# Tuning a minibinder against the anti-sigma F factor antagonist

The target was the anti-sigma F factor antagonist from Eubacteriales.

Target sequence: MKYQVQENCLTIFLPGEIDHHNSEELRKESDHLIERNHIRYVIFDFKETDFMDSSGIGVIMGRYRKVYMLGGEICAVHVGERMKKILTMSGVTKIMQIYEEDN

Starting minibinder: MKIKKSFKKGDLSIYIEVEGFKGKVDADYSGKPEFSEEEREQLFLAFNSADEAIEFLEDNADEEDEEAKKIIKSLKKAADVLFLMLL

Here is the predicted structure of the unmutated complex.
């Protein structure tokens, strides 16, 4: 997993697939970075991501719960067509702004 | 930690009850019914509750608490079922 911290913003560069195998590491490392760096804004970068199961939605929701109480926000960038459908159908777009990738 | 969510429609049956480190979780389905927008909101809220319970238990339960591990496994199954229903 790759991460970038800049001030109070954490960018998480998501892998090609998010599933139960890698979601726990994602949660634990991002929680550590959020607490250590006083993160208020989380950006999920979907540039390489083609698949996500329920655990991926869980990672997103958990980060939302963590920063929401501090007045923070989450968003997703470089969202492809397939991933936009999954995120929209799951309902997570009600609490996370999505920015689509350029063609 | 205290949550209780239940949902039934057609062959879909979801039951999630967690209090502290104890609970009962069942999720069964054989087909996918159609859902209204209100029902989809209920499914999403149930998913969020299940996920919140998973995080609570993983962060706070003893590694040797066998009952908590069973509840976590059942919650993950319930989350998977809810996700499939939303898609």
């Amino acid at each position: 997993m790759k991460y970038q911290v800049q001030e109070n913003c954490l960018t998480i560069f998501l892998p090609g697939e998010i599933d139960h195998h890698n979601s726990e590491e994602l949660r634990k490392e991002s929680d550590h970075l959020i607490e250590r760096n006083h993160i208020r804004y989380v950006i999920f970068d979907f540039k390489e991501t083609d698949f996500m199961d329920s655990s991926g939605i869980g990672v997103i929701m958990g980060r939302y719960r963590k920063v929401y109480m501090l007045g923070g926000e989450i968003c997703a960038v470089h969202v492809g067509e397939r991933m936009k459908k999954i995120l929209t159908m799951s309902g997570v777009t009600k609490i996370m702004q999505i920015y689509e990738e350029d063609n | 930690m205290k949550i209780k969510k239940s949902f039934k429609k057609g062959d879909l049956s979801i039951y999630i009850e967690v209090e502290g480190f104890k609970g009962k979780v069942d999720a069964d389905y054989s087909g996918k019914p159609e859902f209204s927008e209100e029902e989809r909101e209920q499914l999403f809220l149930a998913f969020n509750s299940a996920d919140e319970a998973i995080e609570f238990l993983e962060d706070n339960a003893d590694e040797e608490d066998e009952e908590a591990k069973k509840i976590i496994k059942s919650l993950k199954k319930a989350a998977d079922v809810l996700f499939l229903m939303l898609l």

All structures and outcomes here came from computational prediction, and none was confirmed by experiment.

## 1. R40F

In the binder's first helix, R40 hydrogen-bonded to the backbone of target M89. With phenylalanine there, the variant was predicted to bind worse, so the starting design remained the parent, the best design so far. F40 found no lasting contact, and binder L86 came off target S90. The likely problem was that a phenyl ring cannot replace arginine as a hydrogen-bond donor.

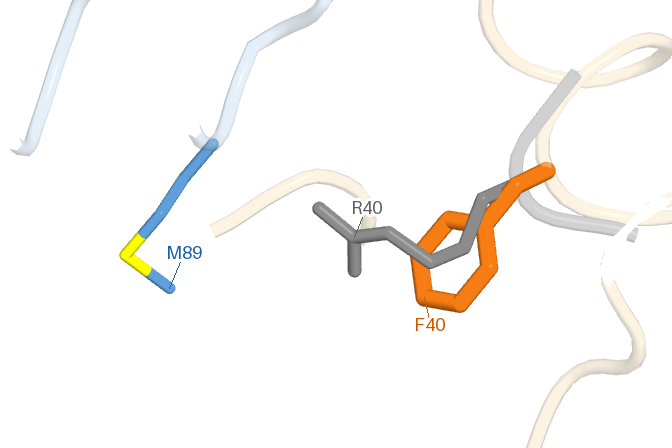
R40F near target M89, with the old side chain in gray, the new one in orange and the target in blue. Dashes in these pictures mark polar contacts in a single prediction; the text goes by what most predictions agree on, which may be fewer bonds.

## 2. L86Y

L86, in the binder's second helix, rested against target S90. Swapping it for tyrosine sharply decreased predicted affinity. Y86 touched target M89, S90 and G91, but binder R40 lost its hydrogen bond, and binder F44 and F83 left target V92 and I86, respectively. Accommodating the larger ring probably disturbed the surrounding fit.

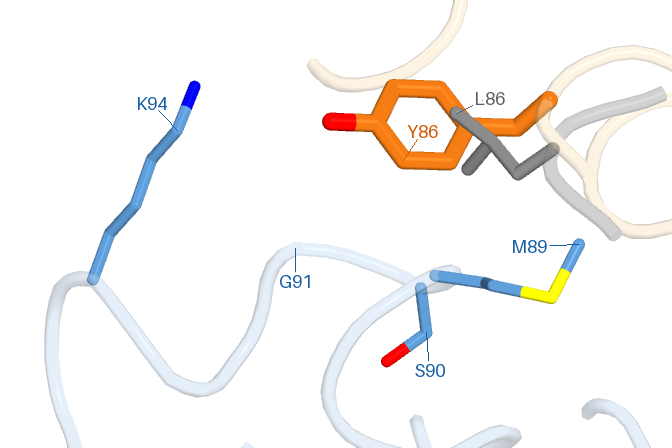
L86Y beside target M89, S90, G91 and K94.

## 3. A79R

A79, also in the binder's second helix, only grazed target S54. Arginine here was predicted to bind better, and this variant became the parent. R79 lay against target S54 and S55, suggesting that a long side chain with a polar tip suited these serines. That gain apparently outweighed two losses: binder F47's contact with target G58 and binder D80's hydrogen bond to target H20.

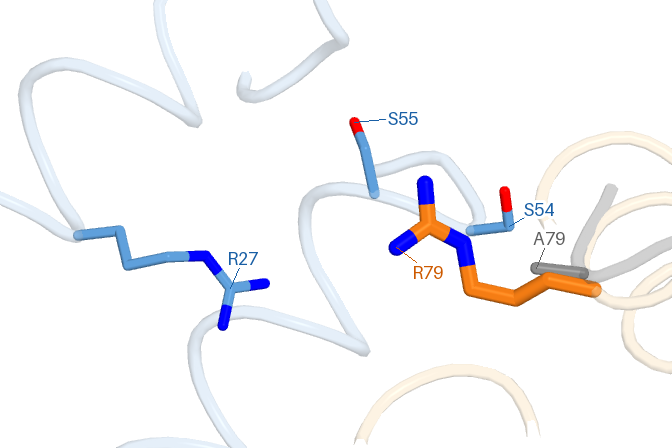
A79R with target R27, S54 and S55.

## 4. N48Y/D51L

On the binder's first helix, N48 touched target M61 and hydrogen-bonded to target R65. Binder D51 sat against target G58 and formed a salt bridge with the same arginine. The double swap was predicted to be very harmful.

Y48 still touched target M61 and R65, and L51 met target G58 and M61, but both polar links to the arginine were gone. Nonpolar contact seemed a poor substitute beside a charged group, though neither swap could be blamed individually.

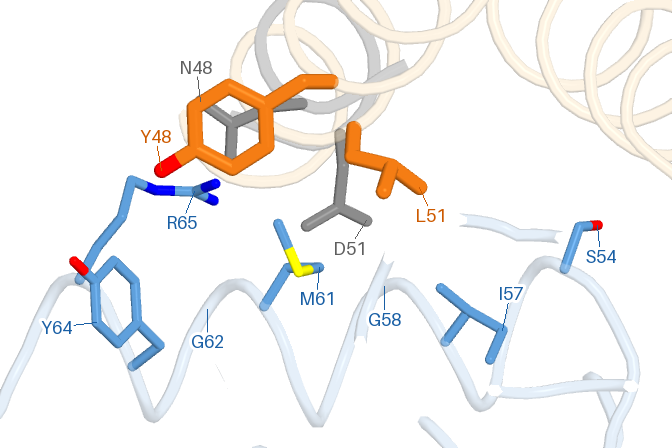
N48Y/D51L among target residues including G58, M61 and R65.

## 5. L86G

This swap removed the binder side chain that leaned on target S90. Predicted affinity decreased. G86 merely brushed target M89, and binder R40 again lost its hydrogen bond. Glycine offers little packing surface and tends to loosen helices. Together with the tyrosine result, this suggested that the position favored a medium-sized side chain.

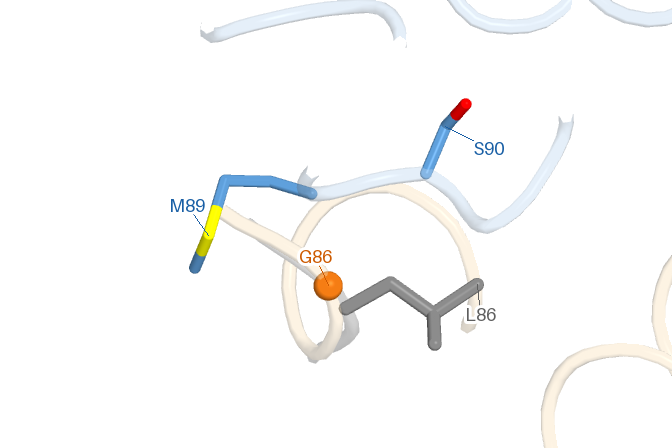
L86G next to target M89 and S90.

## 6. F47Y/L87A

Binder F47, in the first helix, packed against target S54 and I57, while the terminal L87 touched target I86. The variant was predicted to bind far worse. It could not be placed reliably on the target, leaving no contacts to interpret. Burying a hydroxyl at position 47 or losing nonpolar surface at 87 might each have contributed.

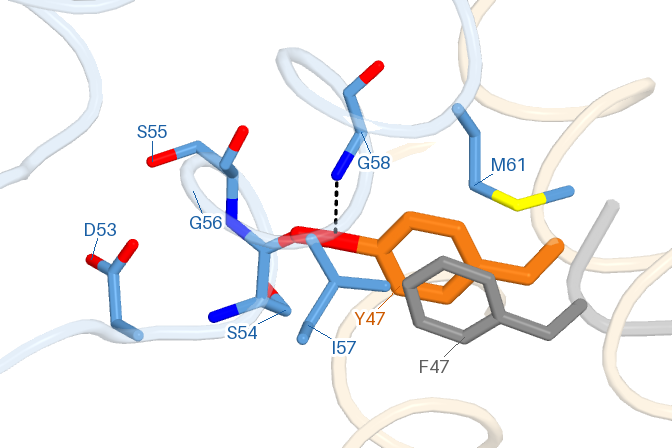
F47Y near target S54, I57, G58 and M61.

## 7. D51K/E55Y

Both of these first-helix acids formed salt bridges with target R65. Binder E55 also paired with target R63, touched target R27 and sat near the like-charged target D31. Predicted affinity fell steeply with the two swaps, and no dependable binding arrangement emerged. Removing two negative charges and adding a positive one plausibly made the helix a poor match for this arginine-rich patch.

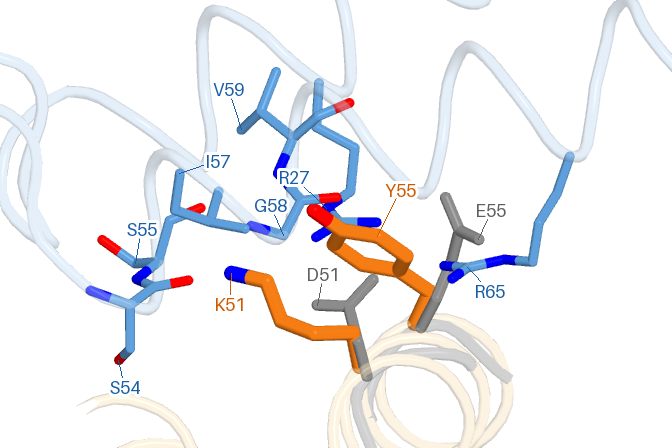
D51K/E55Y laid onto the parent's pose, near target R27, G58 and R65.

## 8. F44N/D51E

In the binder's first helix, F44 nestled against target M61, G91 and V92, and D51 contacted target G58 and R65. Changing both was predicted to be very harmful, and the binder's position became uncertain. Glutamate kept the charge at 51, so the loss of F44's ring from a nonpolar patch was the more natural suspect, but the longer acid may also have fitted badly.

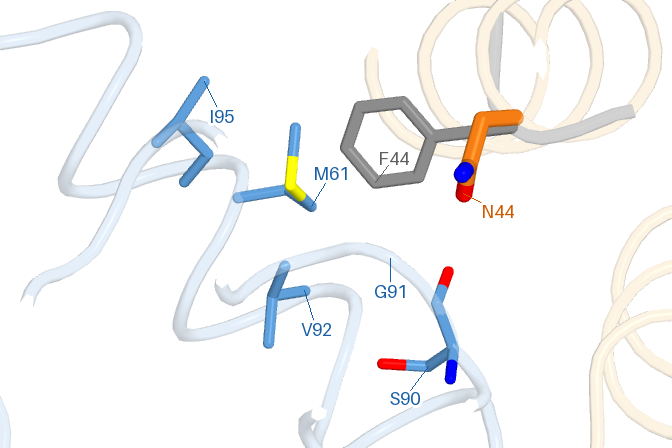
F44N superimposed on the parent's pose, with target M61, G91, V92 and I95.

## 9. D80S

D80, on the binder's second helix, hydrogen-bonded to target S54. This single swap caused a large decrease in predicted affinity and left no trustworthy model of the complex. Serine can also hydrogen-bond, but it is shorter and uncharged, so aspartate's reach or charge probably mattered.

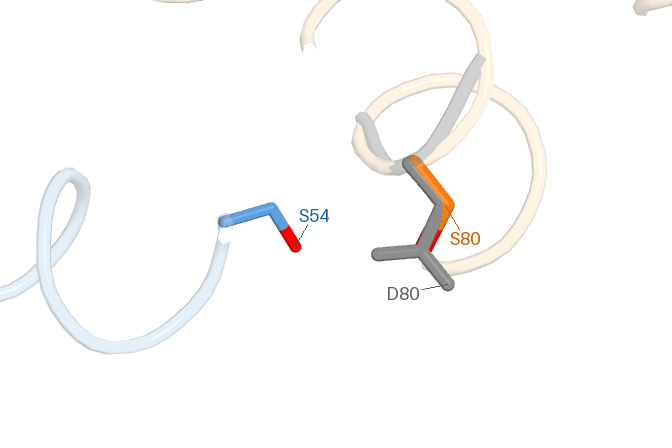
D80S laid onto the parent's pose beside target S54.

## 10. R79A/L87Q

Binder R79 lay against target S54 and S55, and binder L87 against target I86. With both swapped, predicted affinity was essentially unchanged, and the parent was kept. A79 again only skimmed target S54, while Q87 hydrogen-bonded to target S90. Since arginine had earlier outperformed alanine at 79, glutamine's new bond may have offset the reversal.

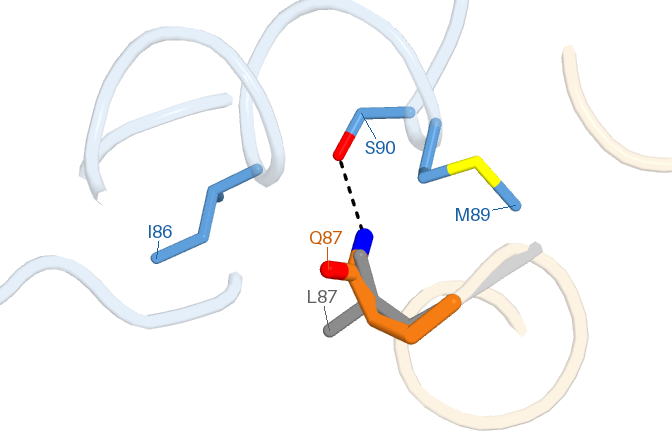
L87Q with target I86, M89 and S90.

## 11. N48M/D51W

Binder N48 and D51 touched target M61 and G58, respectively, and both made polar links to target R65. The methionine and tryptophan pair was predicted to bind much worse, with no clear placement on the target. Neither side chain is a good partner for hydrogen bonds from arginine, and tryptophan may also have been too bulky so close to the target helix.

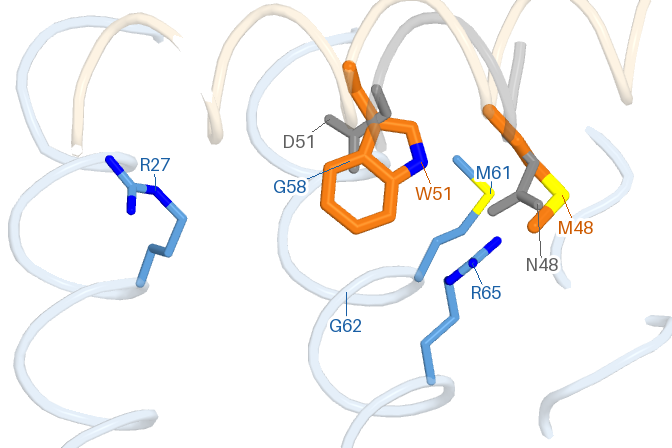
N48M/D51W near target G58, M61, G62 and R65.

## 12. E41K/R79I

In the parent, first-helix E41 made only glancing contact with target K94, and R79 covered target S54 and S55. These swaps were predicted to be strongly harmful. K41 had no stable partner, and I79 reached only the first serine. Repulsion between the lysines and a shorter reach at 79 were possible causes, though the small contact changes did not explain so large a drop.

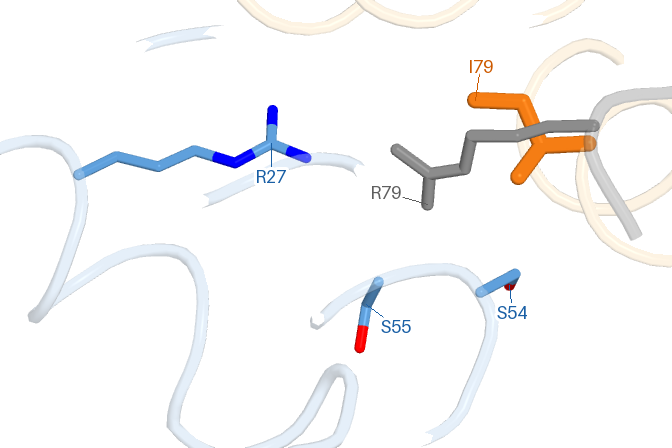
R79I with target R27, S54 and S55.

## 13. R79T

Here threonine alone replaced the binder arginine lying along target S54 and S55. The variant was predicted to bind worse. T79 scarcely met the first serine and missed the second, while binder F47 and D80 regained their original contacts with target G58 and H20. This resembled the alanine arrangement and supported the idea that length helped at 79.

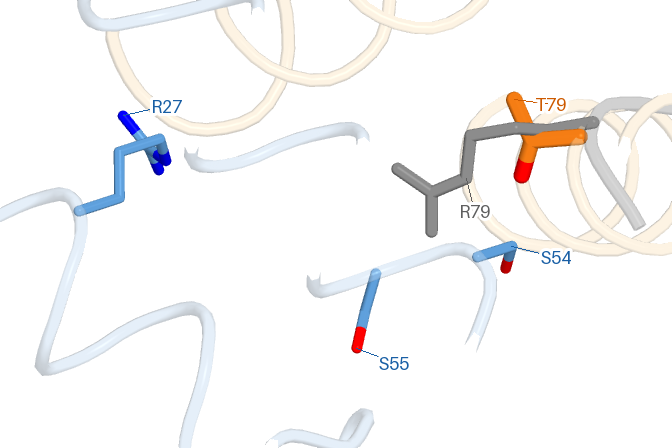
R79T near target R27, S54 and S55.

## 14. F47M/F83L

These two binder phenylalanines, one on each helix, both packed against target S54 and I57, and F83 also touched target D53 and I86. Predicted affinity increased, and the variant became the parent, carrying A79R with it.

M47 contacted target I57 and M61, while L83 met target D53, S54, I57 and S90. Nearby, binder F44 reached target I95, binder D51 reached target M61, and binder N48 added a backbone hydrogen bond with target R65. Smaller, more flexible nonpolar side chains may have let the helices settle more snugly, although neither swap was tested alone.

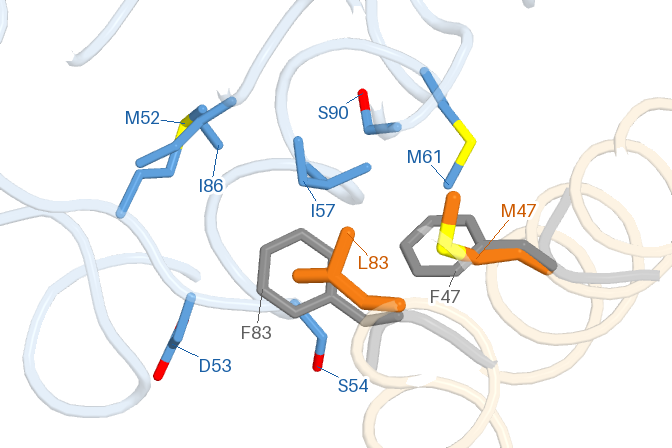
F47M/F83L among target D53, S54, I57, M61, I86 and S90.

## 15. D51N/E52Q

Binder D51 now touched target G58 and M61 and retained its salt bridge with target R65, against which binder E52 also rested. Turning both acids into amides was predicted to be very harmful.

N51 hydrogen-bonded to the backbone of target G58, and Q52 to target R65. That arginine, however, lost its salt bridges to binder positions 51 and 55. The new bonds apparently could not make up for removing this much negative charge.

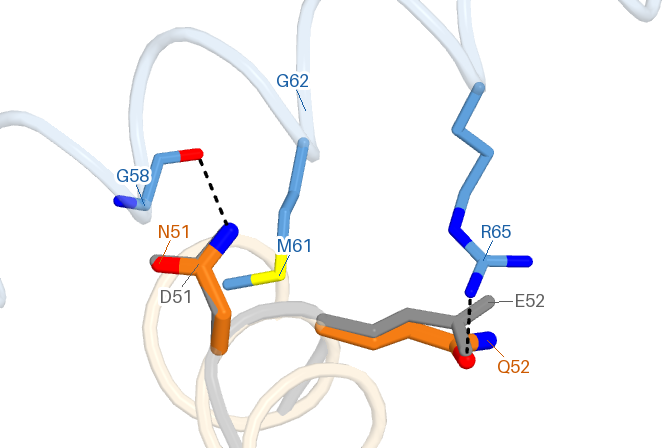
D51N/E52Q with target G58, M61, G62 and R65.

## 16. D80N/L86V

On the binder's second helix, D80 hydrogen-bonded to target S54, and L86 touched target S90. The variant was predicted to bind far worse, and its docking was too uncertain to read. Losing the charge at 80 would fit the D80S result, but valine, shorter and less suited to helices than leucine, could have shared the blame.

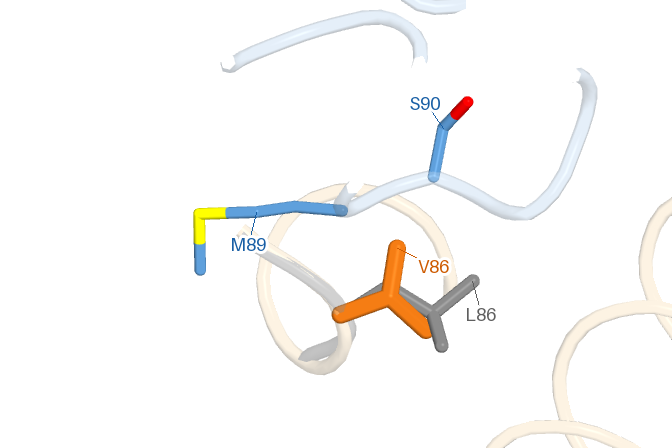
L86V overlaid on the parent's pose near target M89 and S90.

## 17. D51N

This variant changed only binder D51, which contacted target G58, M61 and R65. The swap was predicted to be harmless but no improvement, so the parent stayed. N51 kept the first two contacts and hydrogen-bonded to the backbone of target G58. That perhaps compensated as target R65 lost both the salt bridge and its hydrogen bonds with binder N48.

The charge at 51 therefore looked dispensable by itself. The drop in variant 15 pointed to E52Q, either alone or combined with D51N.

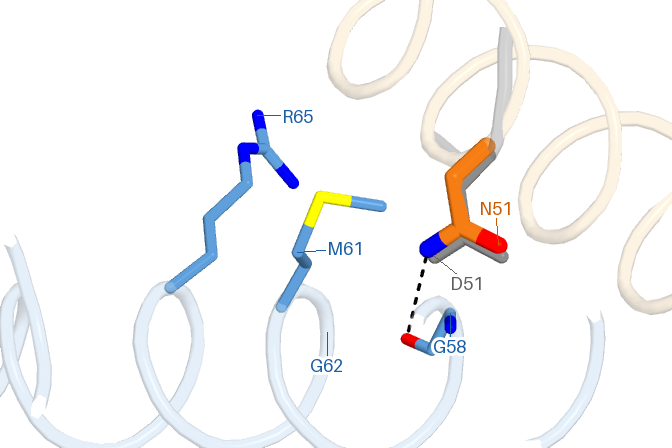
D51N beside target G58, M61, G62 and R65.

## 18. Q42K/D51N

Binder Q42, in the first helix, had no consistent target contact, whereas D51 met target G58, M61 and R65. Predicted affinity held about level, and neither swap was kept. K42 found no partner, N51 behaved as before, and binder L87 picked up target M89. Position 42 probably tolerated a positive charge because it lay outside the contact surface.

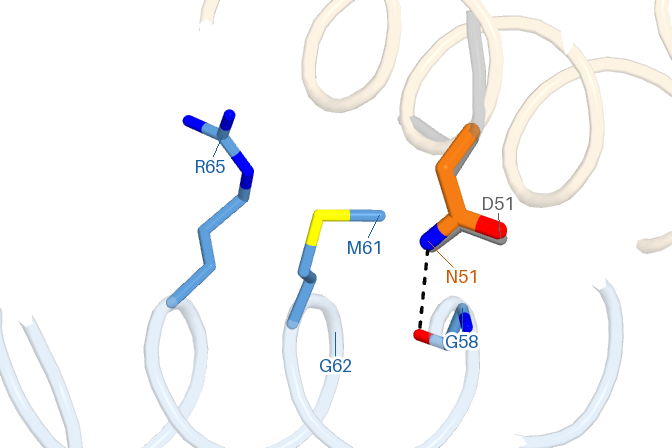
The D51N swap of this pair, with target G58, M61, G62 and R65.

## The resulting design

The best design carried F47M/A79R/F83L and was predicted to bind far better than the start, with a confidently modelled interface.

Final sequence: MKIKKSFKKGDLSIYIEVEGFKGKVDADYSGKPEFSEEEREQLFLAMNSADEAIEFLEDNADEEDEEAKKIIKSLKKARDVLLLMLL

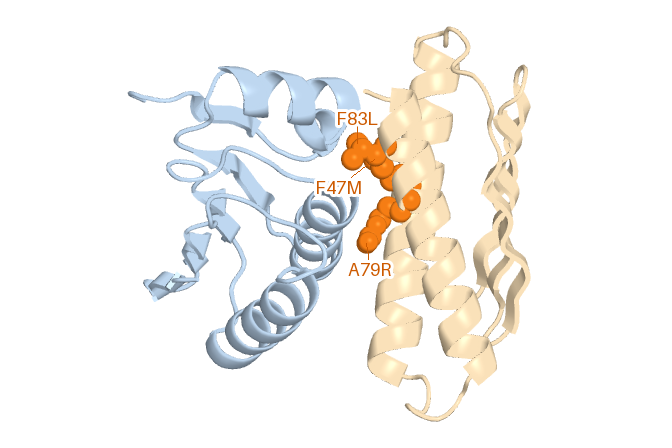
The whole final complex, with the target in pale blue, the binder in pale orange and the side chains changed from the start as orange spheres.

## What this target wants from a binder

The predictions favored a nonpolar center of moderate bulk. Binder F44 covered target M61, G91, V92 and I95, while M47 and L83 together did better than two phenylalanines around target I57. Leucine suited binder position 86 better than tyrosine or glycine.

Facing target R27, R63 and R65, they favored a polar, largely acidic surface, supplied by binder N48, D51, E52, E55, E58 and D59, though the last two were never varied. Asparagine was tolerated at 51, but paired swaps that removed more charge or added bulky nonpolar groups here fared badly.

Elsewhere, the preferred binder residues were R40 for the backbone of target M89, D80 for target S54, and the long R79, which touched target S54 and S55 and hydrogen-bonded to the former in the final model. The predictions argued against phenylalanine at 40, a neutral side chain at 80 or simply shortening the one at 79.